Biochemist: The target is a DUF721 domain-containing protein from Porphyromonas, possibly just one domain of it, and the binder is an antibody Fv.

Target sequence: MKRRYTSDKIDKVLQDATEEVSLLSAVKRYSDVYEAWLLSPLSQGLTESVEISFEGDDTILIICKSSVVWHRLNLSKESLRELFDETMREHGIKKIELKRV

Starting design: VH: EVQLQESGPGLVQPSQSLSITCTVSGFSSSFADDHWVRQSPGKGLEWLGVIKYDGSTDYNAAFISRLSISKDNSKSQVFFKMNSLQTNDTAIYFCVRTSLSSNGLKYWGQGTLVTVSA VL: DVLMTQTPLSLPVSLGDQASISCRSSQTALDFFGFSRLEWYLQKPGQSPKLLIYKSLFRASGVPDRFSGSGSGTDFTLKISRVEAADLGVYYCFQQSDSTYTFGGGTKLEIK

The two are predicted to dock like this:
């Protein structure tokens, strides 16, 4: 599964869109949260074991593919809050949920 | 409120070393990268280097032979040292902090003027 | 090394005009989504630079929607739809390419 969207495709979608400001906001939100995760030490060794998603307008969902990963991140939950603090405020996100598959 | 304050010597003679201390307040995240940027009339803004949250550094290739960036997280201080100054190193020097969750160079000090003159 | 070229060097305008500033990079730099790692900053007289646009197209928090960024690859544009007095100052583009960070030479937006 491709994790990267070409900048030309994104630019063309944005150029052709006459509106869908909410779509752009959703892409911005996801890009901000996911990049912070990937650049952090918390994602080290976990990029294939964790998915970042959203529930509604106010929750980051961190979906863990195993109980070991879930427990590791649960022990780091304060670091996750610290990592996402500014992004959460900018996007109106209020909580982070850890979820097992 | 996040504040950054540079403390430097003001005047430096050619061939001497420059040391600037950046003191940061109001920032509590351990995921901070600290950049140094200078500004001169001839060259505008120039990026000099960064010390990342993990202590690793990257330097502008033009400065790497004479530049050292370090920090003391317990004192919330970032240190800039540049050797062998010349008159064209006269500039305003900024410390800049960003977190991994912020975009771009977000928190800037007011800058400190360093004049290199015989 | 990365070279960043801004044009024009000076852009005289009347208040209410549209302004357009170009930035060209010698090297493409993309994030994991394929967004360009290109930023725009405004420095007003006597102030530190302030982020306007990141990833070539996203407005930073608090930036009015009269500012827009576009472009891809190595060619980028910042547009201001209706220039206000608060918009006057020097605009810089900025790119992260691997471990290399580079500012453009600047564009001064000033009154005719």
């Amino acid at each position: 599964m491709k994790r990267r969207y070409t900048s030309d495709k994104i630019d063309k979608v944005l150029q052709d869109a006459t509106e869908e400001v909410s779509l752009l906001s959703a892409v911005k939100r996801y890009s901000d949260v996911y990049e912070a995760w990937l650049l952090s030490p918390l994602s080290q060794g976990l990029t294939e074991s964790v998915e970042i998603s959203f529930e509604g307008d106010d929750t980051i969902l961190i979906i863990c593919k195993s109980s070991v990963v879930w427990h590791r991140l649960n022990l780091s939950k304060e670091s996750l809050r610290e990592l996402f603090d500014e992004t959460m405020r900018e996007h109106g996100i209020k909580k982070i949920e850890l979820k097992r598959v | 409120e996040v504040q950054l304050q540079e403390s430097g010597p003001g005047l430096v003679q050619p061939s001497q070393s420059l040391s600037i201390t950046c003191t940061v307040s109001g920032f509590s995240s351990s995921f901070a990268d600290d950049h140094w940027v200078r500004q001169s009339p001839g060259k505008g803004l120039e990026w000099l280097g960064v010390i990342k949250y993990d202590g690793s550094t990257d330097y502008n290739a033009a400065f790497i032979s004479r530049l050292s960036i370090s920090k003391d997280n317990s004192k919330s201080q970032v240190f800039f040292k540049m050797n062998s100054l010349q008159t064209n190193d006269t500039a305003i020097y900024f410390c800049v902090r960003t977190s991994l969750s912020s975009n771009g160079l977000k928190y800037w000090g007011q800058g400190t003027l360093v004049t290199v003159s015989a | 090394d990365v070279l960043m070229t801004q044009t024009p060097l000076s852009l005289p305008v009347s208040l209410g005009d549209q302004a357009s500033i170009s930035c060209r990079s010698s090297q493409t730099a993309l994030d994991f989504f394929g967004f360009s790692r290109l930023e725009w900053y405004l420095q007003k007289p006597g102030q530190s630079p302030k982020l306007l646009i990141y990833k070539s197209l996203f407005r930073a928090s608090g930036v009015p929607d009269r500012f827009s960024g576009s472009g891809s690859g190595t060619d980028f544009t910042l547009k201001i739809s209706r220039v206000e007095a608060a918009d006057l100052g020097v605009y810089y583009c900025f790119q992260q390419s691997d471990s290399t960070y580079t500012f453009g030479g600047g564009t001064k937006l000033e009154i005719k």

How does the antibody sit?

Structural biologist: It lies mostly against helices. Numbering each chain sequentially, the heavy chain (HC) covers target P41 and the stretch from S79 to E90. The light chain (LC) lays aromatic rings along target L24 to L38, and LC R37 and K55 form salt bridges with target E35. All structures here are modeled, and every binding outcome is predicted from them rather than measured.

Biochemist: What does LC F33Q+F58E do?

Structural biologist: LC F33 rests against target Y30, S31 and Y34, and LC F58 against target L24 and K28. Predicted binding is far weaker than for the starting design. The antibody sits differently, with LC Q33 hydrogen-bonding to target E35 and LC E58 making no lasting contact. Losing nonpolar surface probably hurts, though the two replacements cannot be separated.

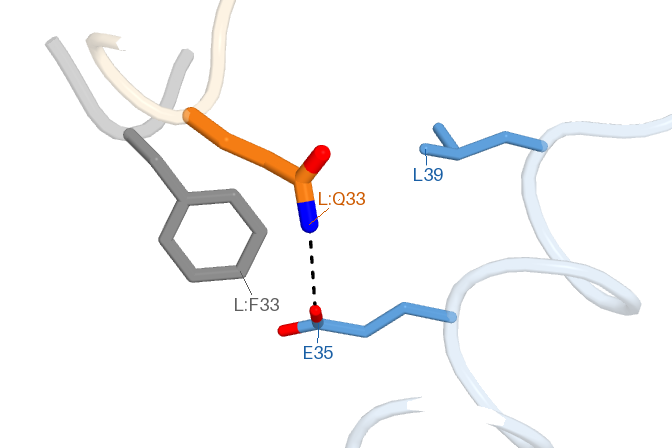
LC F33Q near target E35 and L39, with the old binder laid onto the new pose (old side chain gray, new one orange, target residues blue). Throughout, dashed lines are the polar contacts of just the one model drawn; the text goes by what most predictions agree on, which may be fewer bonds.

Biochemist: And HC Y53S + LC Y54A?

Structural biologist: HC Y53 touches target P41, while LC Y54, a framework residue, lies against target K28 and hydrogen-bonds to D32. Computed binding goes down. Neither small side chain keeps steady contact, and the salt bridge from HC K106 to target E90 disappears. At least one tyrosine seems to provide useful reach.

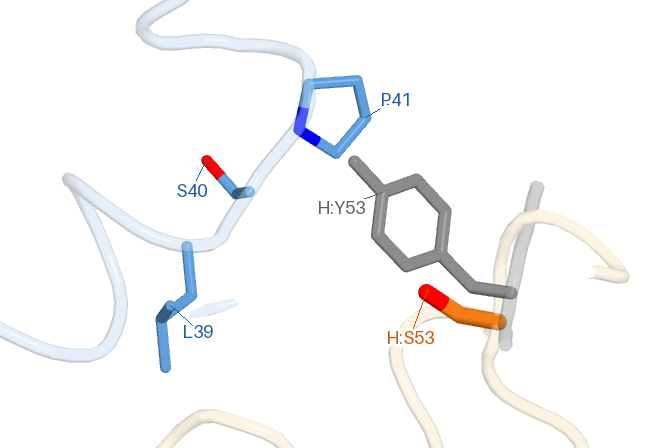
HC Y53S beside target L39, S40 and P41.

Biochemist: What about LC D31T+F32P?

Structural biologist: In the first LC loop, D31 sits near the similarly negative target E35, and LC F32 contacts target Y34 and L38. The pair is expected to enhance affinity, and this design becomes the running best. LC T31 and the LC F33 backbone now hydrogen-bond to target E35, while LC P32 still meets target L38. Relief of charge repulsion is plausible, although the proline may contribute too.

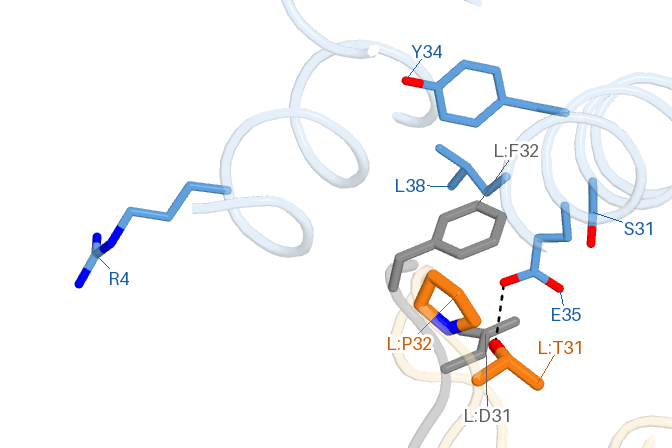
LC D31T+F32P with target Y34, E35 and L38.

Biochemist: How does HC S101A fare on that background?

Structural biologist: HC S101, in the third HC loop, hydrogen-bonds to the backbone of target L83 and, through its own backbone, to target T87. Predicted binding is about the same, so the replacement is not kept. Alanine only grazes target A36, L83 and T87, suggesting that the serine's bonds bring little net benefit.

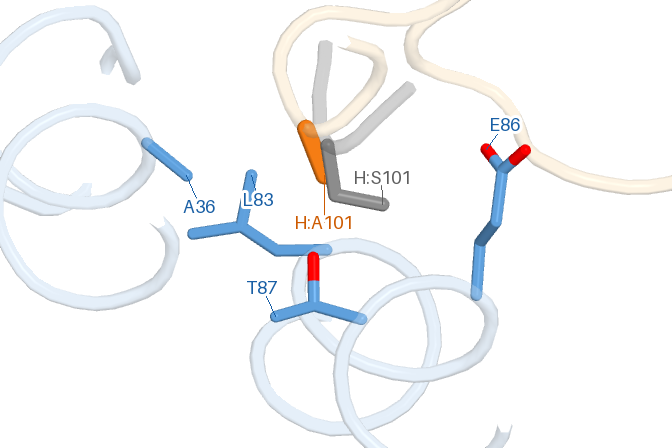
HC S101A among target A36, L83, E86 and T87.

Biochemist: What happens with LC F33R?

Structural biologist: The phenylalanine contacts target Y30, S31, Y34 and E35. Computed binding goes down sharply. Arginine retains only target E35, and LC F58 loses target L24. A positive charge near a glutamate apparently cannot make up for leaving the tyrosines uncovered.

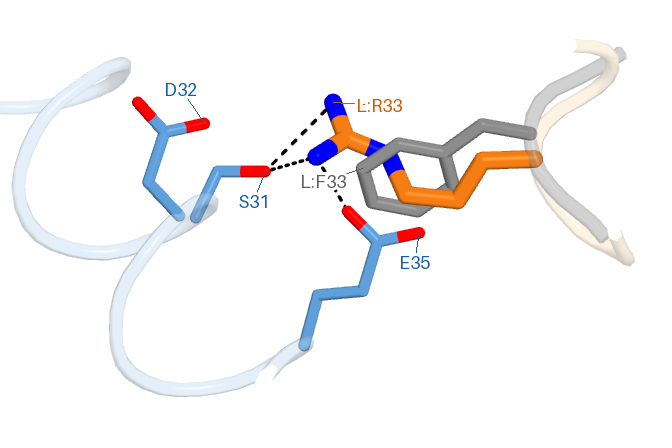
LC F33R near target S31, D32 and E35, with the old binder laid onto the new pose.

Biochemist: And HC D34Y+S101A + LC F35L?

Structural biologist: HC D34 has no stable target contact, HC S101 makes the bonds just described, and LC F35 brushes target V27, S31 and E35. Predicted binding is stronger, making this the running best. HC Y34 still makes no stable contact, HC A101 nestles against target E86 and T87, and LC L35 skims target S31. The antibody shifts, and target E86 gains a salt bridge from HC R97 and a hydrogen bond from the HC L100 backbone. The benefit may come from that repositioning, but no single replacement can claim it.

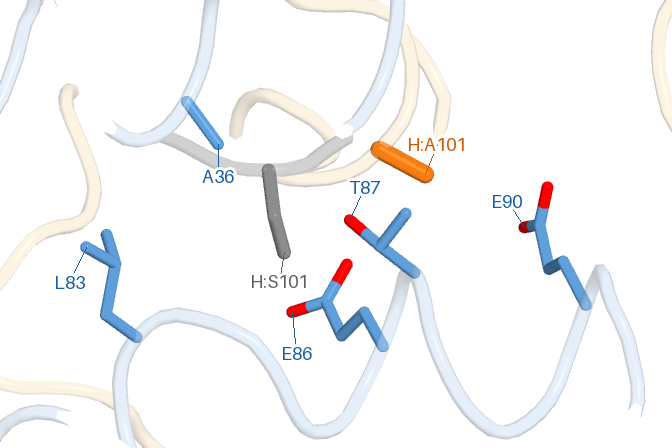
HC S101A with target L83, E86, T87 and E90.

Biochemist: What comes of LC F33I+Y54W?

Structural biologist: LC F33 now touches target I10, Y30 and Y34, and LC Y54 meets target K28 and D32. This design is expected to reduce affinity greatly. Isoleucine contacts target S31 and Y34 but misses I10 and Y30. Tryptophan keeps the tyrosine's partners and reaches target E90, which loses its salt bridge to HC K106. Either isoleucine's shape or tryptophan's bulk could be responsible.

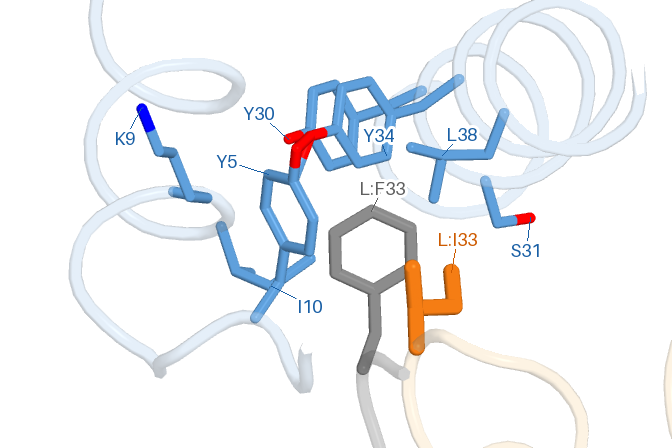
LC F33I near target I10, Y30, S31 and Y34.

Biochemist: How about LC R59Y?

Structural biologist: LC R59, in the second LC loop, hydrogen-bonds to target K28 through its backbone. Predicted binding is much weaker. The variant cannot be placed reliably on the target, so its contacts are unknown, and a backbone bond alone does not explain the sensitivity.

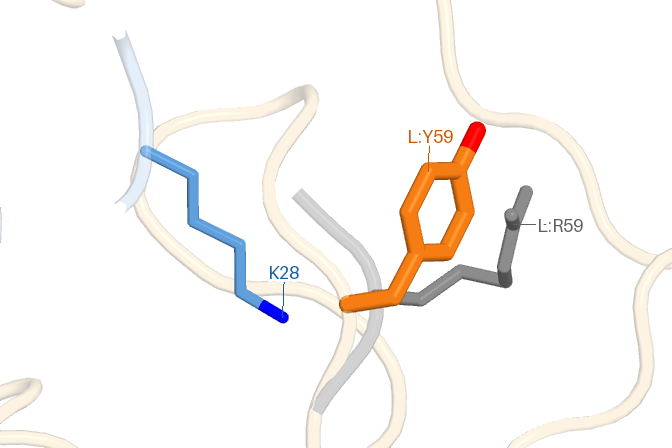
LC R59Y near target K28, with the variant laid onto the earlier design's pose.

Biochemist: What does HC F31M+A101K do?

Structural biologist: HC F31 fits against target P41, L42, S79, E82 and L83, and HC A101 against target E86 and T87. Computed binding is essentially unchanged, and the running best stands. Methionine, also nonpolar, covers the same patch as the ring. Lysine forms a salt bridge with target E90 but approaches the positive K28, so gains and costs may cancel.

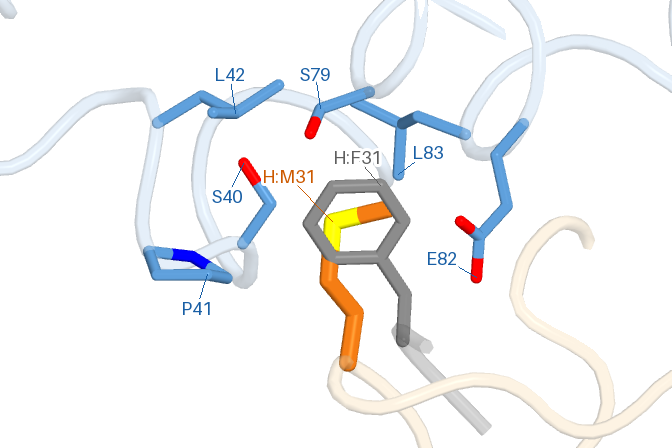
HC F31M among target P41, L42, S79, E82 and L83.

Biochemist: And HC L100N+A101H?

Structural biologist: Both old residues lean on target E86, and the alanine also on T87. Predicted binding is weaker. Asparagine keeps the backbone bond to target E86 and adds a bond to the L83 backbone, while histidine extends to target D32. However, HC R97 loses its salt bridge and HC S29 its bond to target E82, which may outweigh the additions.

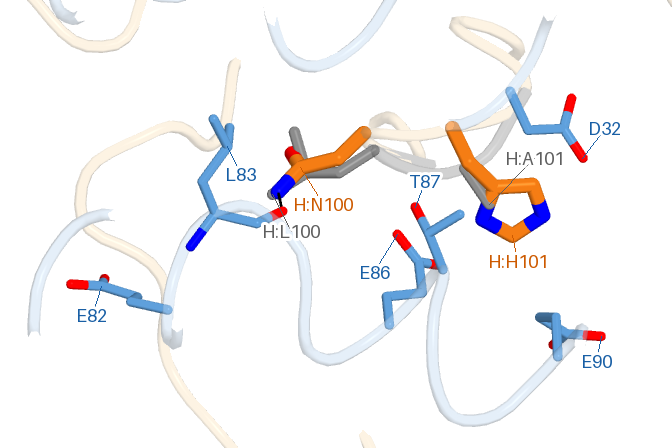
HC L100N+A101H with target D32, L83, E86 and T87.

Biochemist: How does HC S29T+L100E + LC R37Y compare?

Structural biologist: HC S29 hydrogen-bonds to target E82, HC L100 lies against target E86, and LC R37 pairs with target E35. Computed binding goes down. Threonine touches target E82 without that bond, the new glutamate sits near the negative target E86, and tyrosine finds no steady partner. A poorer charge match to this acidic surface is a likely cause.

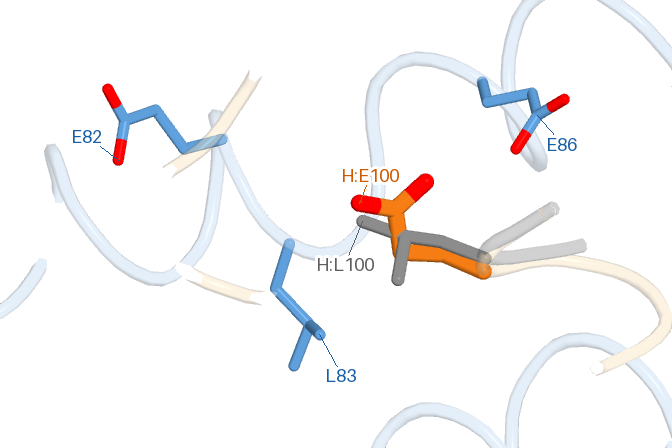
HC L100E beside target E82, L83 and E86.

Biochemist: What happens with LC F33L?

Structural biologist: The ring contacts target I10, Y30 and Y34. This replacement is expected to enhance affinity and is carried into the running best. Leucine spans target Y30, S31, Y34 and E35, with a backbone hydrogen bond to E35. LC T31 regains its bond to target E35, and HC S99 and K106 engage target E86, although LC R37 loses its salt bridge. Leucine may let the loop settle while still covering both tyrosines, which glutamine, arginine and isoleucine do not manage in their designs.

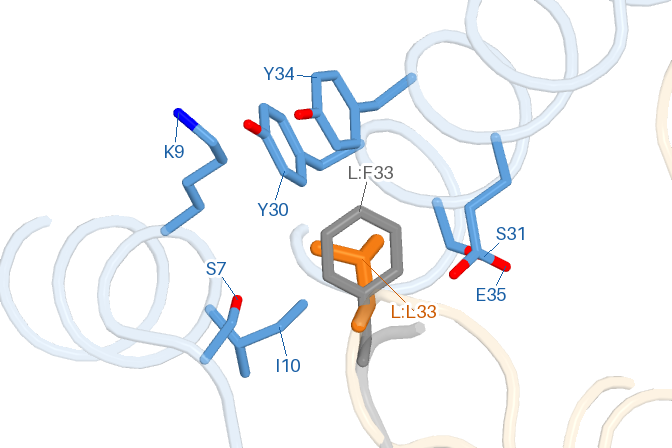
LC F33L near target I10, Y30, S31, Y34 and E35.

Biochemist: What about HC S29D+S99Y + LC S61N?

Structural biologist: HC S29 and S99 hydrogen-bond to target E82 and E86 respectively, and LC S61 touches target E90. Predicted binding is weaker. Aspartate loses contact and tyrosine merely rests on target E86, though asparagine bonds to target K28 and the E90 backbone. Giving up small hydrogen-bond donors beside the glutamates may cost more than the asparagine returns.

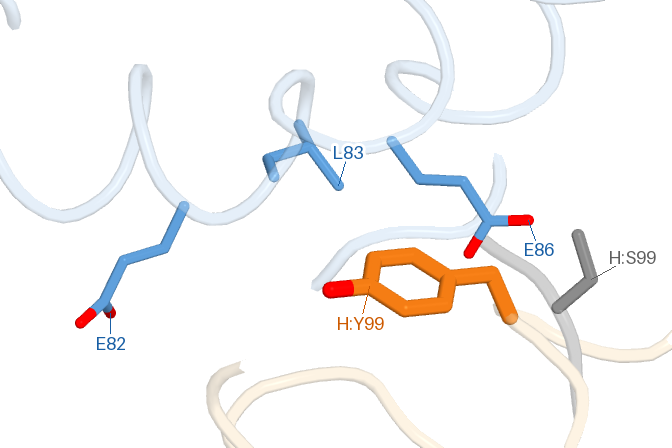
HC S99Y with target E82, L83 and E86.

Biochemist: And HC F31Y + LC L33T?

Structural biologist: HC F31 occupies the patch around target P41 and L83, while LC L33 covers target Y30 and Y34. Computed binding goes down steeply, and the antibody adopts another pose. HC Y31 loses target E82 and L83, and LC T33 holds only target E35. This echoes the other polar replacements at LC 33, but the tyrosine's hydroxyl could also be at fault.

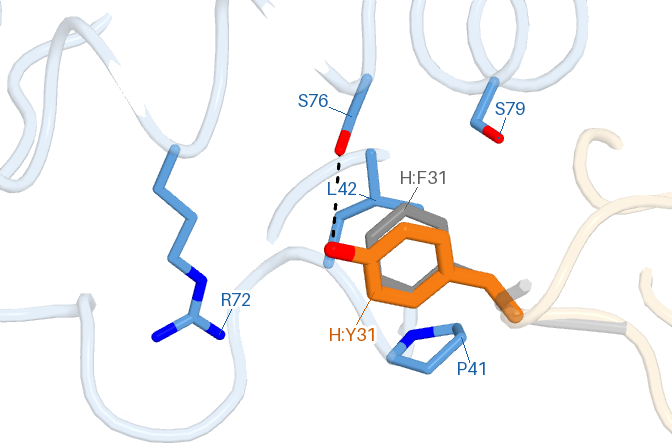
HC F31Y near target P41, L42 and S79, with the old binder laid onto the new pose.

Biochemist: What does HC S29A+S30K do?

Structural biologist: Both serines, in the first HC loop, hydrogen-bond to target E82. Predicted binding stays about level, and the running best is retained. Alanine makes no lasting contact, while lysine bonds to target S79. The serines' bonds appear dispensable here, perhaps because lysine compensates.

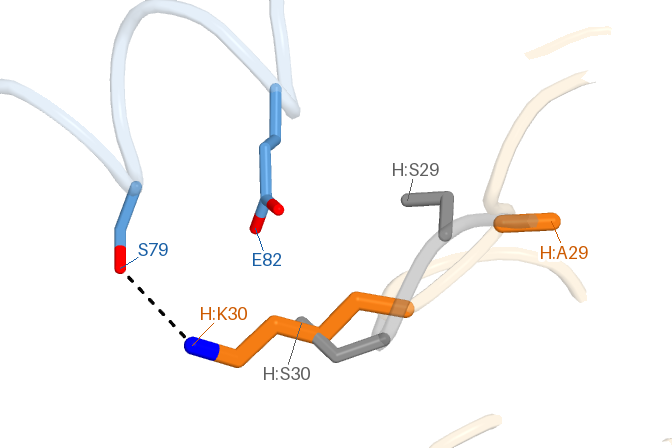
HC S29A+S30K beside target S79 and E82.

Biochemist: Which design is best overall?

Structural biologist: The one carrying HC D34Y+S101A and LC D31T+F32P+F33L+F35L. Its predicted binding is far stronger than the starting design's, and its interface is modeled with confidence.

Final design: VH: EVQLQESGPGLVQPSQSLSITCTVSGFSSSFADYHWVRQSPGKGLEWLGVIKYDGSTDYNAAFISRLSISKDNSKSQVFFKMNSLQTNDTAIYFCVRTSLASNGLKYWGQGTLVTVSA VL: DVLMTQTPLSLPVSLGDQASISCRSSQTALTPLGLSRLEWYLQKPGQSPKLLIYKSLFRASGVPDRFSGSGSGTDFTLKISRVEAADLGVYYCFQQSDSTYTFGGGTKLEIK

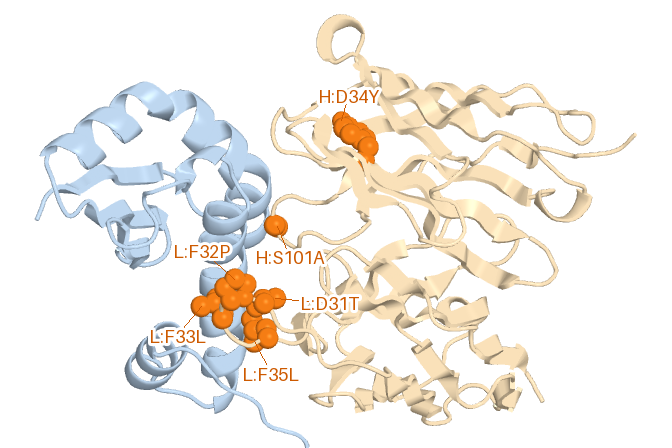
The whole final complex, with the target pale blue, the binder pale orange and side chains that differ from the start as orange spheres.

Biochemist: So what does this target want from a binder?

Structural biologist: The predictions favor nonpolar cover on its hydrophobic patches. The clearest case is LC 33 against target Y30 and Y34, where leucine does better than phenylalanine, and arginine far worse. Evidence from combined replacements also supports phenylalanine or methionine at HC 31 against target P41 and L83, phenylalanine at LC 58 against target L24 and K28, and tyrosines at HC 53 and LC 54.

Around those patches, they favor hydrogen-bond donors and positive charges facing the glutamates: LC T31 and K55 at target E35, and HC R97, S99, K106 and Y107 at target E86. HC L100 and LC R59 are best retained, while HC 29, 30 and 101 tolerate some change. The things to avoid are acidic side chains beside target E35, E82 or E86, polar ones at LC 33, and trading nonpolar coverage for an extra hydrogen bond.